# Reshaping a nanobody against a Bacteroidota phage protein

One aspartate stood out on the target, a phage protein from Bacteroidota: it formed salt bridges with two arginines of the starting nanobody at once. All structures and binding outcomes here came from prediction, not measurement.

Target sequence: MPQILTQKEVTDLLGSKVGRRRKAIFFGKEIESLKKGEGLLITHKEWKDTTKLKTKPSTYYYNKYNKDSKNKILSIASVVDDYLLTKMV

Starting nanobody: QVQLVESGGGSVQAGGSLRLSCAASGQVSSVRLFGWFRQAPGKEREGVAALRTARGSTYYADSVKGRFTVSLDNAKNTVYLQMNSLKPEDTALYYCAALDYAIVNFFNPEHYGYWGQGTQVTVSA

Computed backbone of the complex, before any changes:
């Protein structure tokens, strides 16, 4: 039987998806505060300084949110010197 | 932990100008978005202008474009709202607000975590 997640269930899932230490998804609190259609702006410098990652935000958030979901949870775009993270659900 | 204190409000005739100041203190280096909001009696609080600290980019509500200018003096940690060509409909209590992340929905007050007490602007015909 397929189930359709409510907006609240999606929000709760985003907050509990990973283990305790690894649940500290980079910018996770900011992403969780977004409603559907809202967007978070992060400069490329902010990304690099905060995460110290070599992986792109699109790959990082795909693995954290979208990989195992029927619905796209977070959309990531690179715009000039910014990443735009858009809440899709 | 950011404290915001507005000043510069007052009464002015239509066509006049005022400059509002918002002195920010505390963890000001963490602020990513400053916003100016206003609320007239019996109306909802509405966004007027915003400034993104990372680039100094500014954004304006359509009703104030070309008349209002937001700016930031980093040395003084003070945000300004220059209001020119004032109209009676600009009469409101004006608030400074701050947010420690940047959103594309600049004028959604629900995201802003720090607010000043407000300063009254009254524009008479």
């Amino acid at each position: 039987m397929p189930q359709i997640l409510t907006q609240k269930e999606v929000t709760d899932l985003l907050g509990s998806k990973v283990g305790r230490r690894r649940k500290a998804i980079f910018f996770g609190k900011e992403i969780e505060s977004l409603k559907k259609g809202e967007g978070l702006l992060i400069t490329h410098k902010e990304w690099k300084d905060t995460t110290k990652l070599k992986t792109k935000p699109s790959t990082y958030y795909y693995n954290k949110y979208n990989k195992d979901s029927k619905n796209k949870i977070l959309s990531i775009a690179s715009v000039v010197d910014d990443y735009l993270l858009t809440k899709m659900v | 932990q950011v404290q915001l204190v507005e000043s510069g409000g007052g009464s002015v005739q239509a066509g006049g100008s005022l400059r509002l100041s918002c002195a920010a203190s505390g963890q000001v280096s963490s602020v990513r978005l400053f916003g100016w909001f206003r609320q007239a009696p019996g109306k909802e609080r509405e966004g007027v202008a915003a400034l993104r600290t990372a680039r100094g980019s500014t954004y304006y509500a359509d009703s104030v474009k070309g008349r209002f200018t937001v700016s930031l003096d980093n040395a003084k940690n003070t945000v300004y709202l220059q209001m020119n060509s004032l109209k009676p409909e600009d009469t409101a209590l004006y608030y400074c607000a701050a947010l420690d992340y940047a959103i594309v929905n600049f004028f959604n007050p629900e995201h802003y975590g720090y607010w000043g007490q407000g300063t009254q602007v009254t524009v008479s015909a």

That aspartate, target Asp82, met Arg52 and Arg55 in the nanobody's CDR2 loop, while Arg32 in CDR1 paired with target Glu46. CDR3 ran along the target strand from Glu38 to Leu41 and reached a nearby helix. Each trial altered the best nanobody so far, called the parent sequence.

## Trial 1

Arg52Val + Tyr101Asn + Ala102Leu + Glu110Tyr was predicted to impair binding severely. In the parent sequence, Arg52 and Glu110 formed salt bridges with target Asp82 and Lys35, respectively. Neutral replacements could not keep these, a plausible cost, although the variant had no reliable pose to inspect.

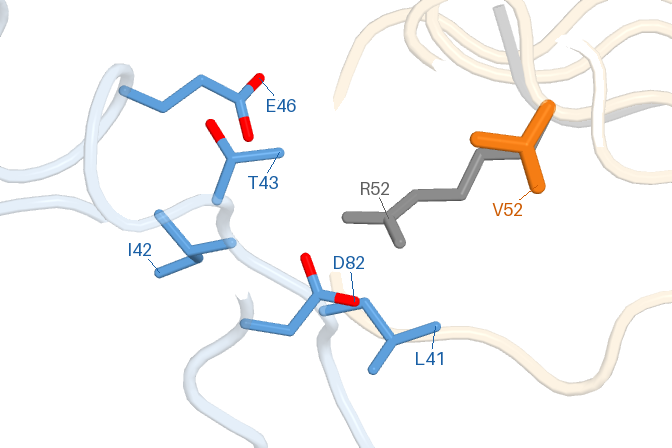
Arg52Val overlaid on the parent's pose, with the old side chain gray, the new one orange, and target residues including Leu41, Glu46 and Asp82 blue. These views use one predicted model apiece and draw its polar contacts as dashes; a bond that most other predictions lack is treated as absent in the text.

## Trial 2

Arg55Leu + Ile103His greatly impaired predicted binding. Arg55 had paired with target Asp82 and hydrogen-bonded to the backbone of target Asp81, whereas Ile103 only grazed the surface. The variant could not be placed confidently, perhaps because a leucine side chain offers neither charge nor a hydrogen-bond donor.

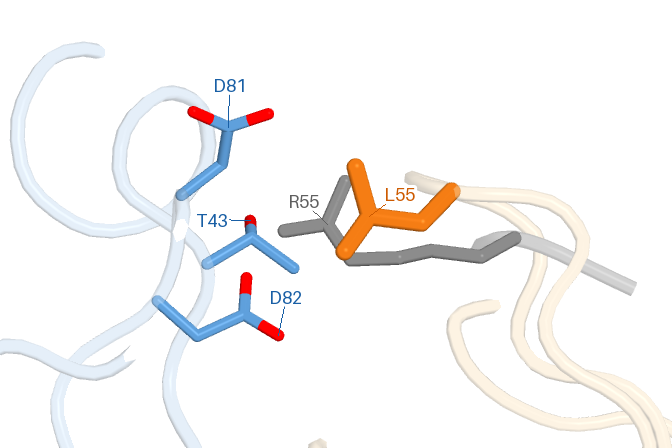
Arg55Leu beside target Thr43, Asp81 and Asp82.

## Trial 3

With Arg55Met + His111Ser, binding was predicted to be much impaired, and the pose was uncertain. Methionine approaches arginine's length but lacks its charge. Serine was probably too short to replace His111, which had rested against target Ser33, Leu34 and Glu38 and hydrogen-bonded to that glutamate.

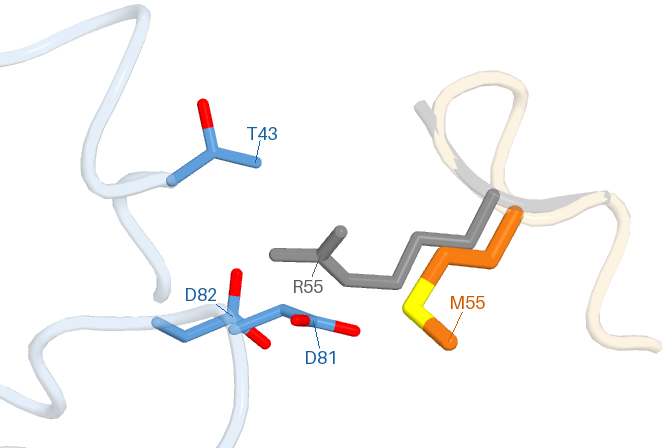
Arg55Met near target Thr43, Asp81 and Asp82.

## Trial 4

Arg52Ile + Ile103Leu was predicted to impair binding sharply, leaving no dependable pose. Arg52 had both leaned on target Leu41 and paired with target Asp82. Isoleucine could offer only nonpolar contact, though the milder swap at 103 may also have mattered.

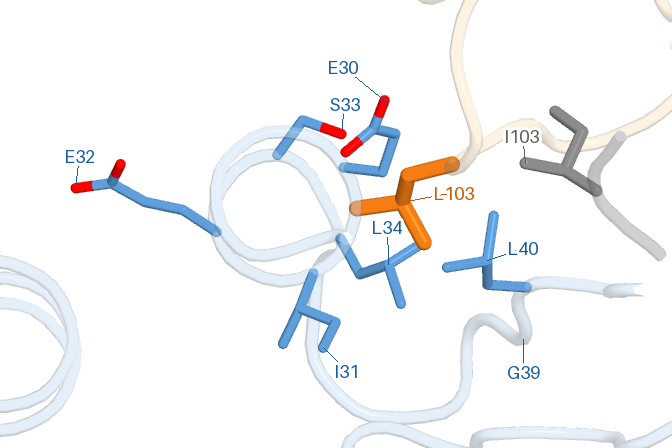
Ile103Leu overlaid on the parent's pose, near target Leu34, Gly39 and Leu40.

## Trial 5

Arg55Lys + Phe106Trp was predicted to improve binding, and both swaps entered the parent sequence. Where arginine had formed a salt bridge with target Asp82 alone, lysine bridged target Asp81 and Asp82, suggesting that its compact charged tip suited the acidic pair. Nanobody Asn105 also gained a hydrogen bond to the backbone of target Gly39. Neither residue at 106 touched the target consistently, but an indirect contribution remained possible.

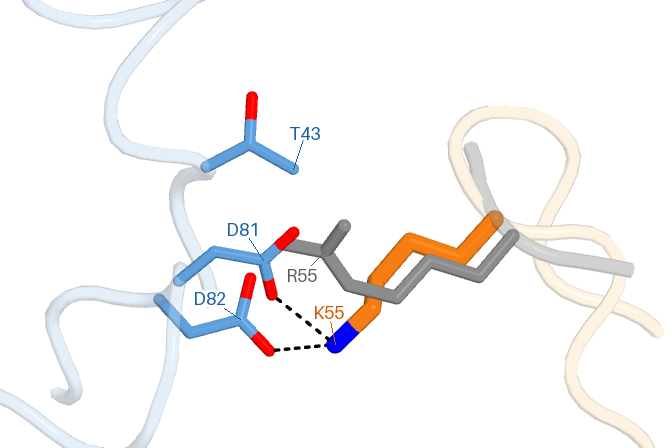
Arg55Lys with target Thr43, Asp81 and Asp82.

## Trial 6

Arg32Tyr + Tyr101Ser heavily impaired computed binding. One swap removed the charge facing target Glu46. The other removed a ring that had lain against target Glu30 and Leu40 while hydrogen-bonding to target Ser33. Either loss could explain why no clear pose emerged.

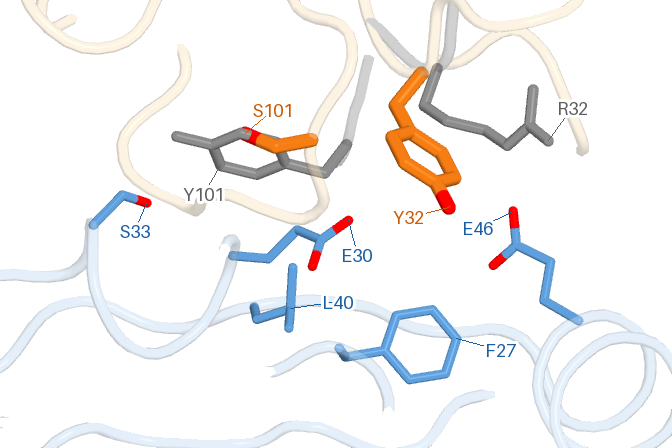
Tyr101Ser and Arg32Tyr on the parent's pose, with target Glu30, Ser33, Leu40 and Glu46.

## Trial 7

For Arg52Glu + Tyr101Met + Ala102Pro + Ile103Pro, the prediction was greatly impaired binding, without a trustworthy pose. Glutamate at 52 would probably repel target Asp82. Ala102 had shared a backbone hydrogen bond with target Leu41, and consecutive prolines, rigid and lacking amide hydrogens, may have disrupted that pairing.

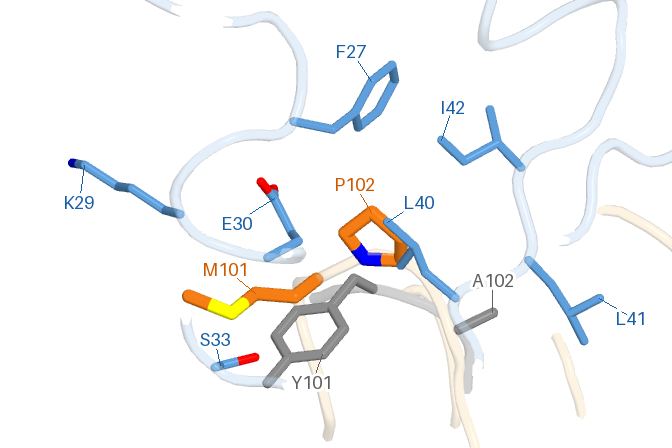
Tyr101Met and Ala102Pro on the parent's pose, near target Glu30, Ser33, Leu40 and Leu41.

## Trial 8

Lys55Arg + Leu99Arg + Tyr101Phe + Ala102Ser was predicted to impair binding severely. Phenylalanine lacked the hydroxyl for bonding to target Ser33, and arginine at 55 probably gave up the salt bridge to target Asp81. Leu99 had made no lasting contact, and with the pose unresolved, the effect of a charge there was unclear.

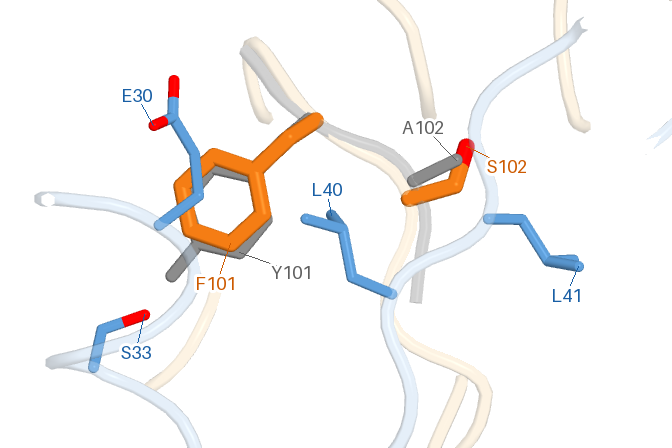
Tyr101Phe and Ala102Ser beside target Glu30, Ser33, Leu40 and Leu41.

## Trial 9

Arg32Lys + Ala54Val + Ile103Thr + Asn105Pro improved predicted binding, and all four swaps joined the parent sequence. Lys32 kept the salt bridge to target Glu46, while positions 54 and 103 still only brushed the target. Pro105 lost asparagine's hydrogen bond to target Gly39 and most of its contact with target Glu38. The contacts therefore did not explain the gain, though proline may have steadied CDR3.

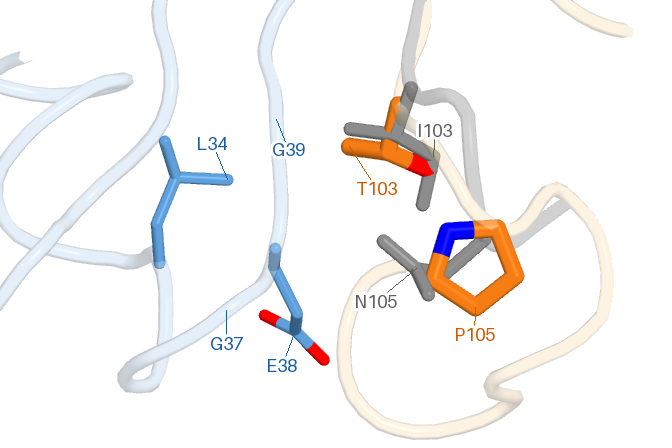
Asn105Pro and Ile103Thr near target Leu34, Glu38 and Gly39.

## Trial 10

Arg52Asn + Val104Leu was predicted to impair binding greatly. Asn52 lost the salt bridge to target Asp82 and scarcely reached target Leu41. Leu104 kept the backbone hydrogen bond to target Gly39 but lost valine's packing against target Gly39 and Leu41, so a larger side chain did not mean more contact. New packing of Lys55 against target Asp82 apparently could not compensate.

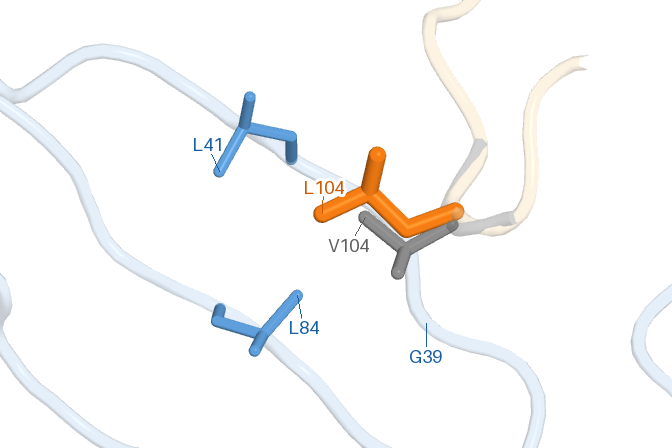
Val104Leu with target Gly39, Leu41 and Leu84.

## Trial 11

Arg52Lys + Ala102Ser sharply impaired modelled binding and gave no reliable pose. Lysine kept the charge but may not have matched arginine's ability to span target Leu41 and Asp82. Alternatively, serine's hydroxyl may have disturbed the backbone pairing with target Leu41.

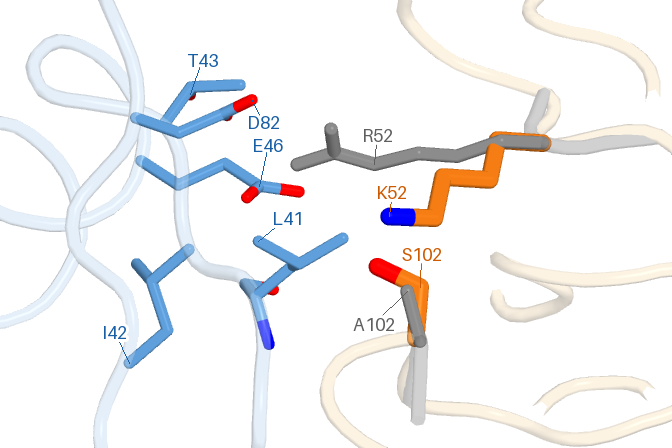
Arg52Lys and Ala102Ser on the parent's pose, near target Leu41, Glu46 and Asp82.

## Trial 12

Arg52Tyr + Lys55His + Thr103Ala + Pro105Glu was expected to impair binding heavily, and its placement was uncertain. The CDR2 swaps replaced both positive partners of target Asp82 with largely neutral rings. That seemed a likelier cause than the swaps at 103 and 105, where contact had been faint.

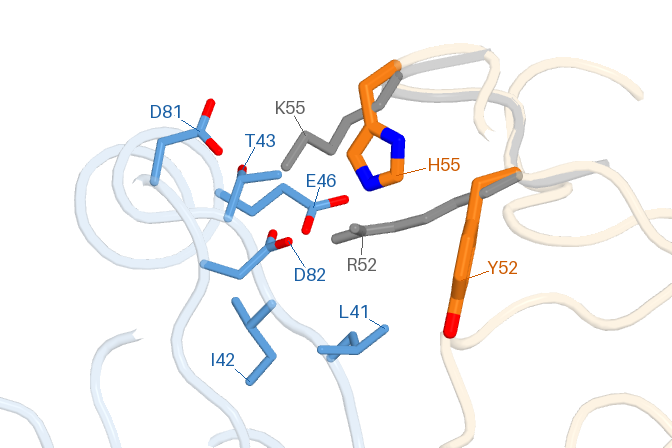
Lys55His and Arg52Tyr on the parent's pose, with target Leu41, Asp81 and Asp82.

## Trial 13

Tyr101Val + His111Asn was predicted to impair binding, plainly but not drastically. Val101 still lay against target Glu30 and Leu40 but lost the hydrogen bond to target Ser33. Asn111 did the reverse, keeping the hydrogen bond to target Glu38 while losing histidine's packing. Nanobody Val104 also stopped packing against target Gly39. Each replacement thus seemed to do only part of its predecessor's job.

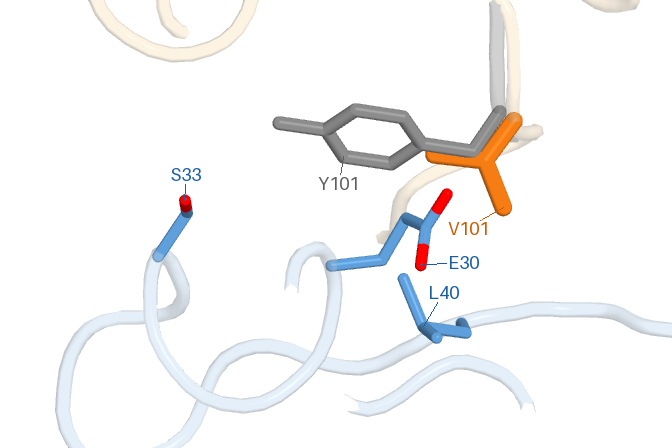
Tyr101Val beside target Glu30, Ser33 and Leu40.

## Trial 14

Arg52Tyr + Ala102Pro + Val104Ile + His111Phe severely impaired predicted binding. No convincing pose emerged, but the swaps threatened three polar links: the salt bridge to target Asp82, the backbone bond to target Leu41 and the hydrogen bond to target Glu38.

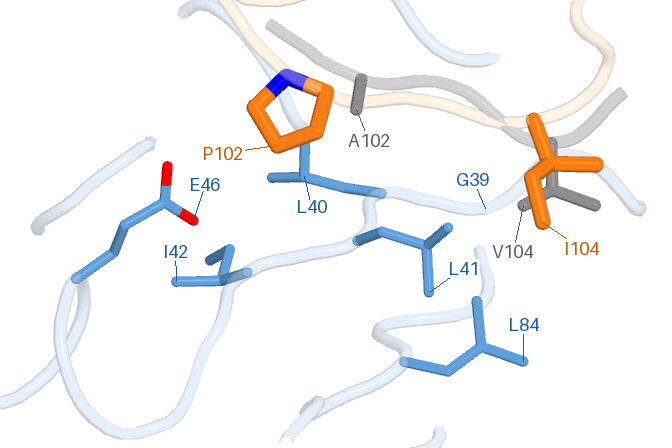
Val104Ile and Ala102Pro on the parent's pose, near target Gly39, Leu41 and Leu84.

## Trial 15

With Val54Phe + Tyr101His, binding was predicted to be greatly impaired, and the pose was again unclear. Val54 had skimmed target Thr43 and Glu46, where a bulky ring might not fit. Histidine, shorter than tyrosine, might have missed target Ser33.

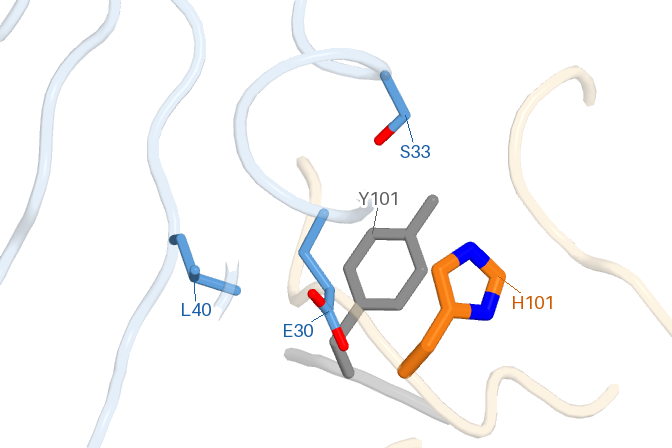
Tyr101His on the parent's pose, with target Glu30, Ser33 and Leu40.

## Trial 16

Ala102Leu + His111Tyr was predicted to impair binding sharply. Both swaps added bulk, at the backbone pairing with target Leu41 and against target Ser33, Leu34 and Glu38. Crowding was plausible, but there was no dependable pose to confirm it.

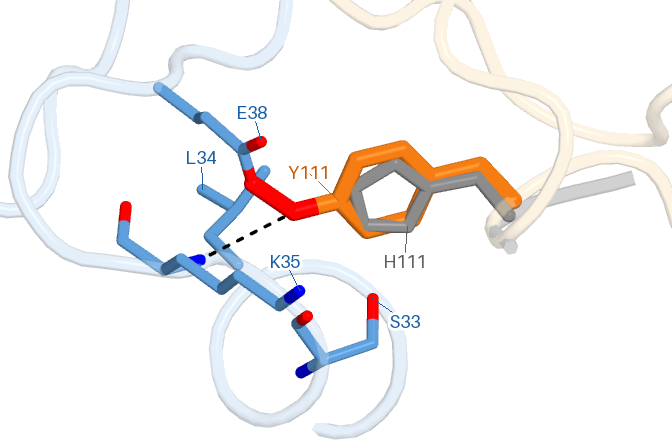
His111Tyr beside target Ser33, Leu34, Lys35 and Glu38.

## The resulting design

The best design came from trial 9 and carried Arg32Lys + Ala54Val + Arg55Lys + Ile103Thr + Asn105Pro + Phe106Trp. It was predicted to bind far better than the start, with moderate confidence in the modelled interface.

Final nanobody: QVQLVESGGGSVQAGGSLRLSCAASGQVSSVKLFGWFRQAPGKEREGVAALRTVKGSTYYADSVKGRFTVSLDNAKNTVYLQMNSLKPEDTALYYCAALDYATVPWFNPEHYGYWGQGTQVTVSA

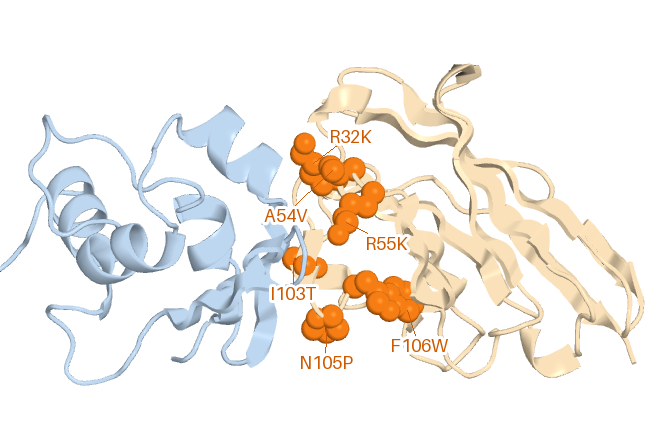
The final complex, with the target pale blue, the nanobody pale orange and side chains differing from the start as orange spheres.

## What this target wants

Because swaps always came in groups, preferences at single positions are inferences. The predictions favored positive side chains facing the target's acidic patch: Lys32 at target Glu46, Lys55 at target Asp81 and Asp82, and Arg52 spanning target Asp82 and Leu41.

In CDR3, they favored small Ala102 and compact Val104 pairing backbone to backbone with the target strand, flanked by Tyr101 and His111, rings that both packed and hydrogen-bonded. Asn108 and Glu110 added polar links to target Glu38 and Lys35.

Predicted gains combined arginine-to-lysine swaps at 32 or 55 with changes at more peripheral positions. The predictions disfavored designs that removed positive charge from CDR2, replaced Arg52 even with lysine, enlarged Ala102 or Val104, or exchanged Tyr101 or His111.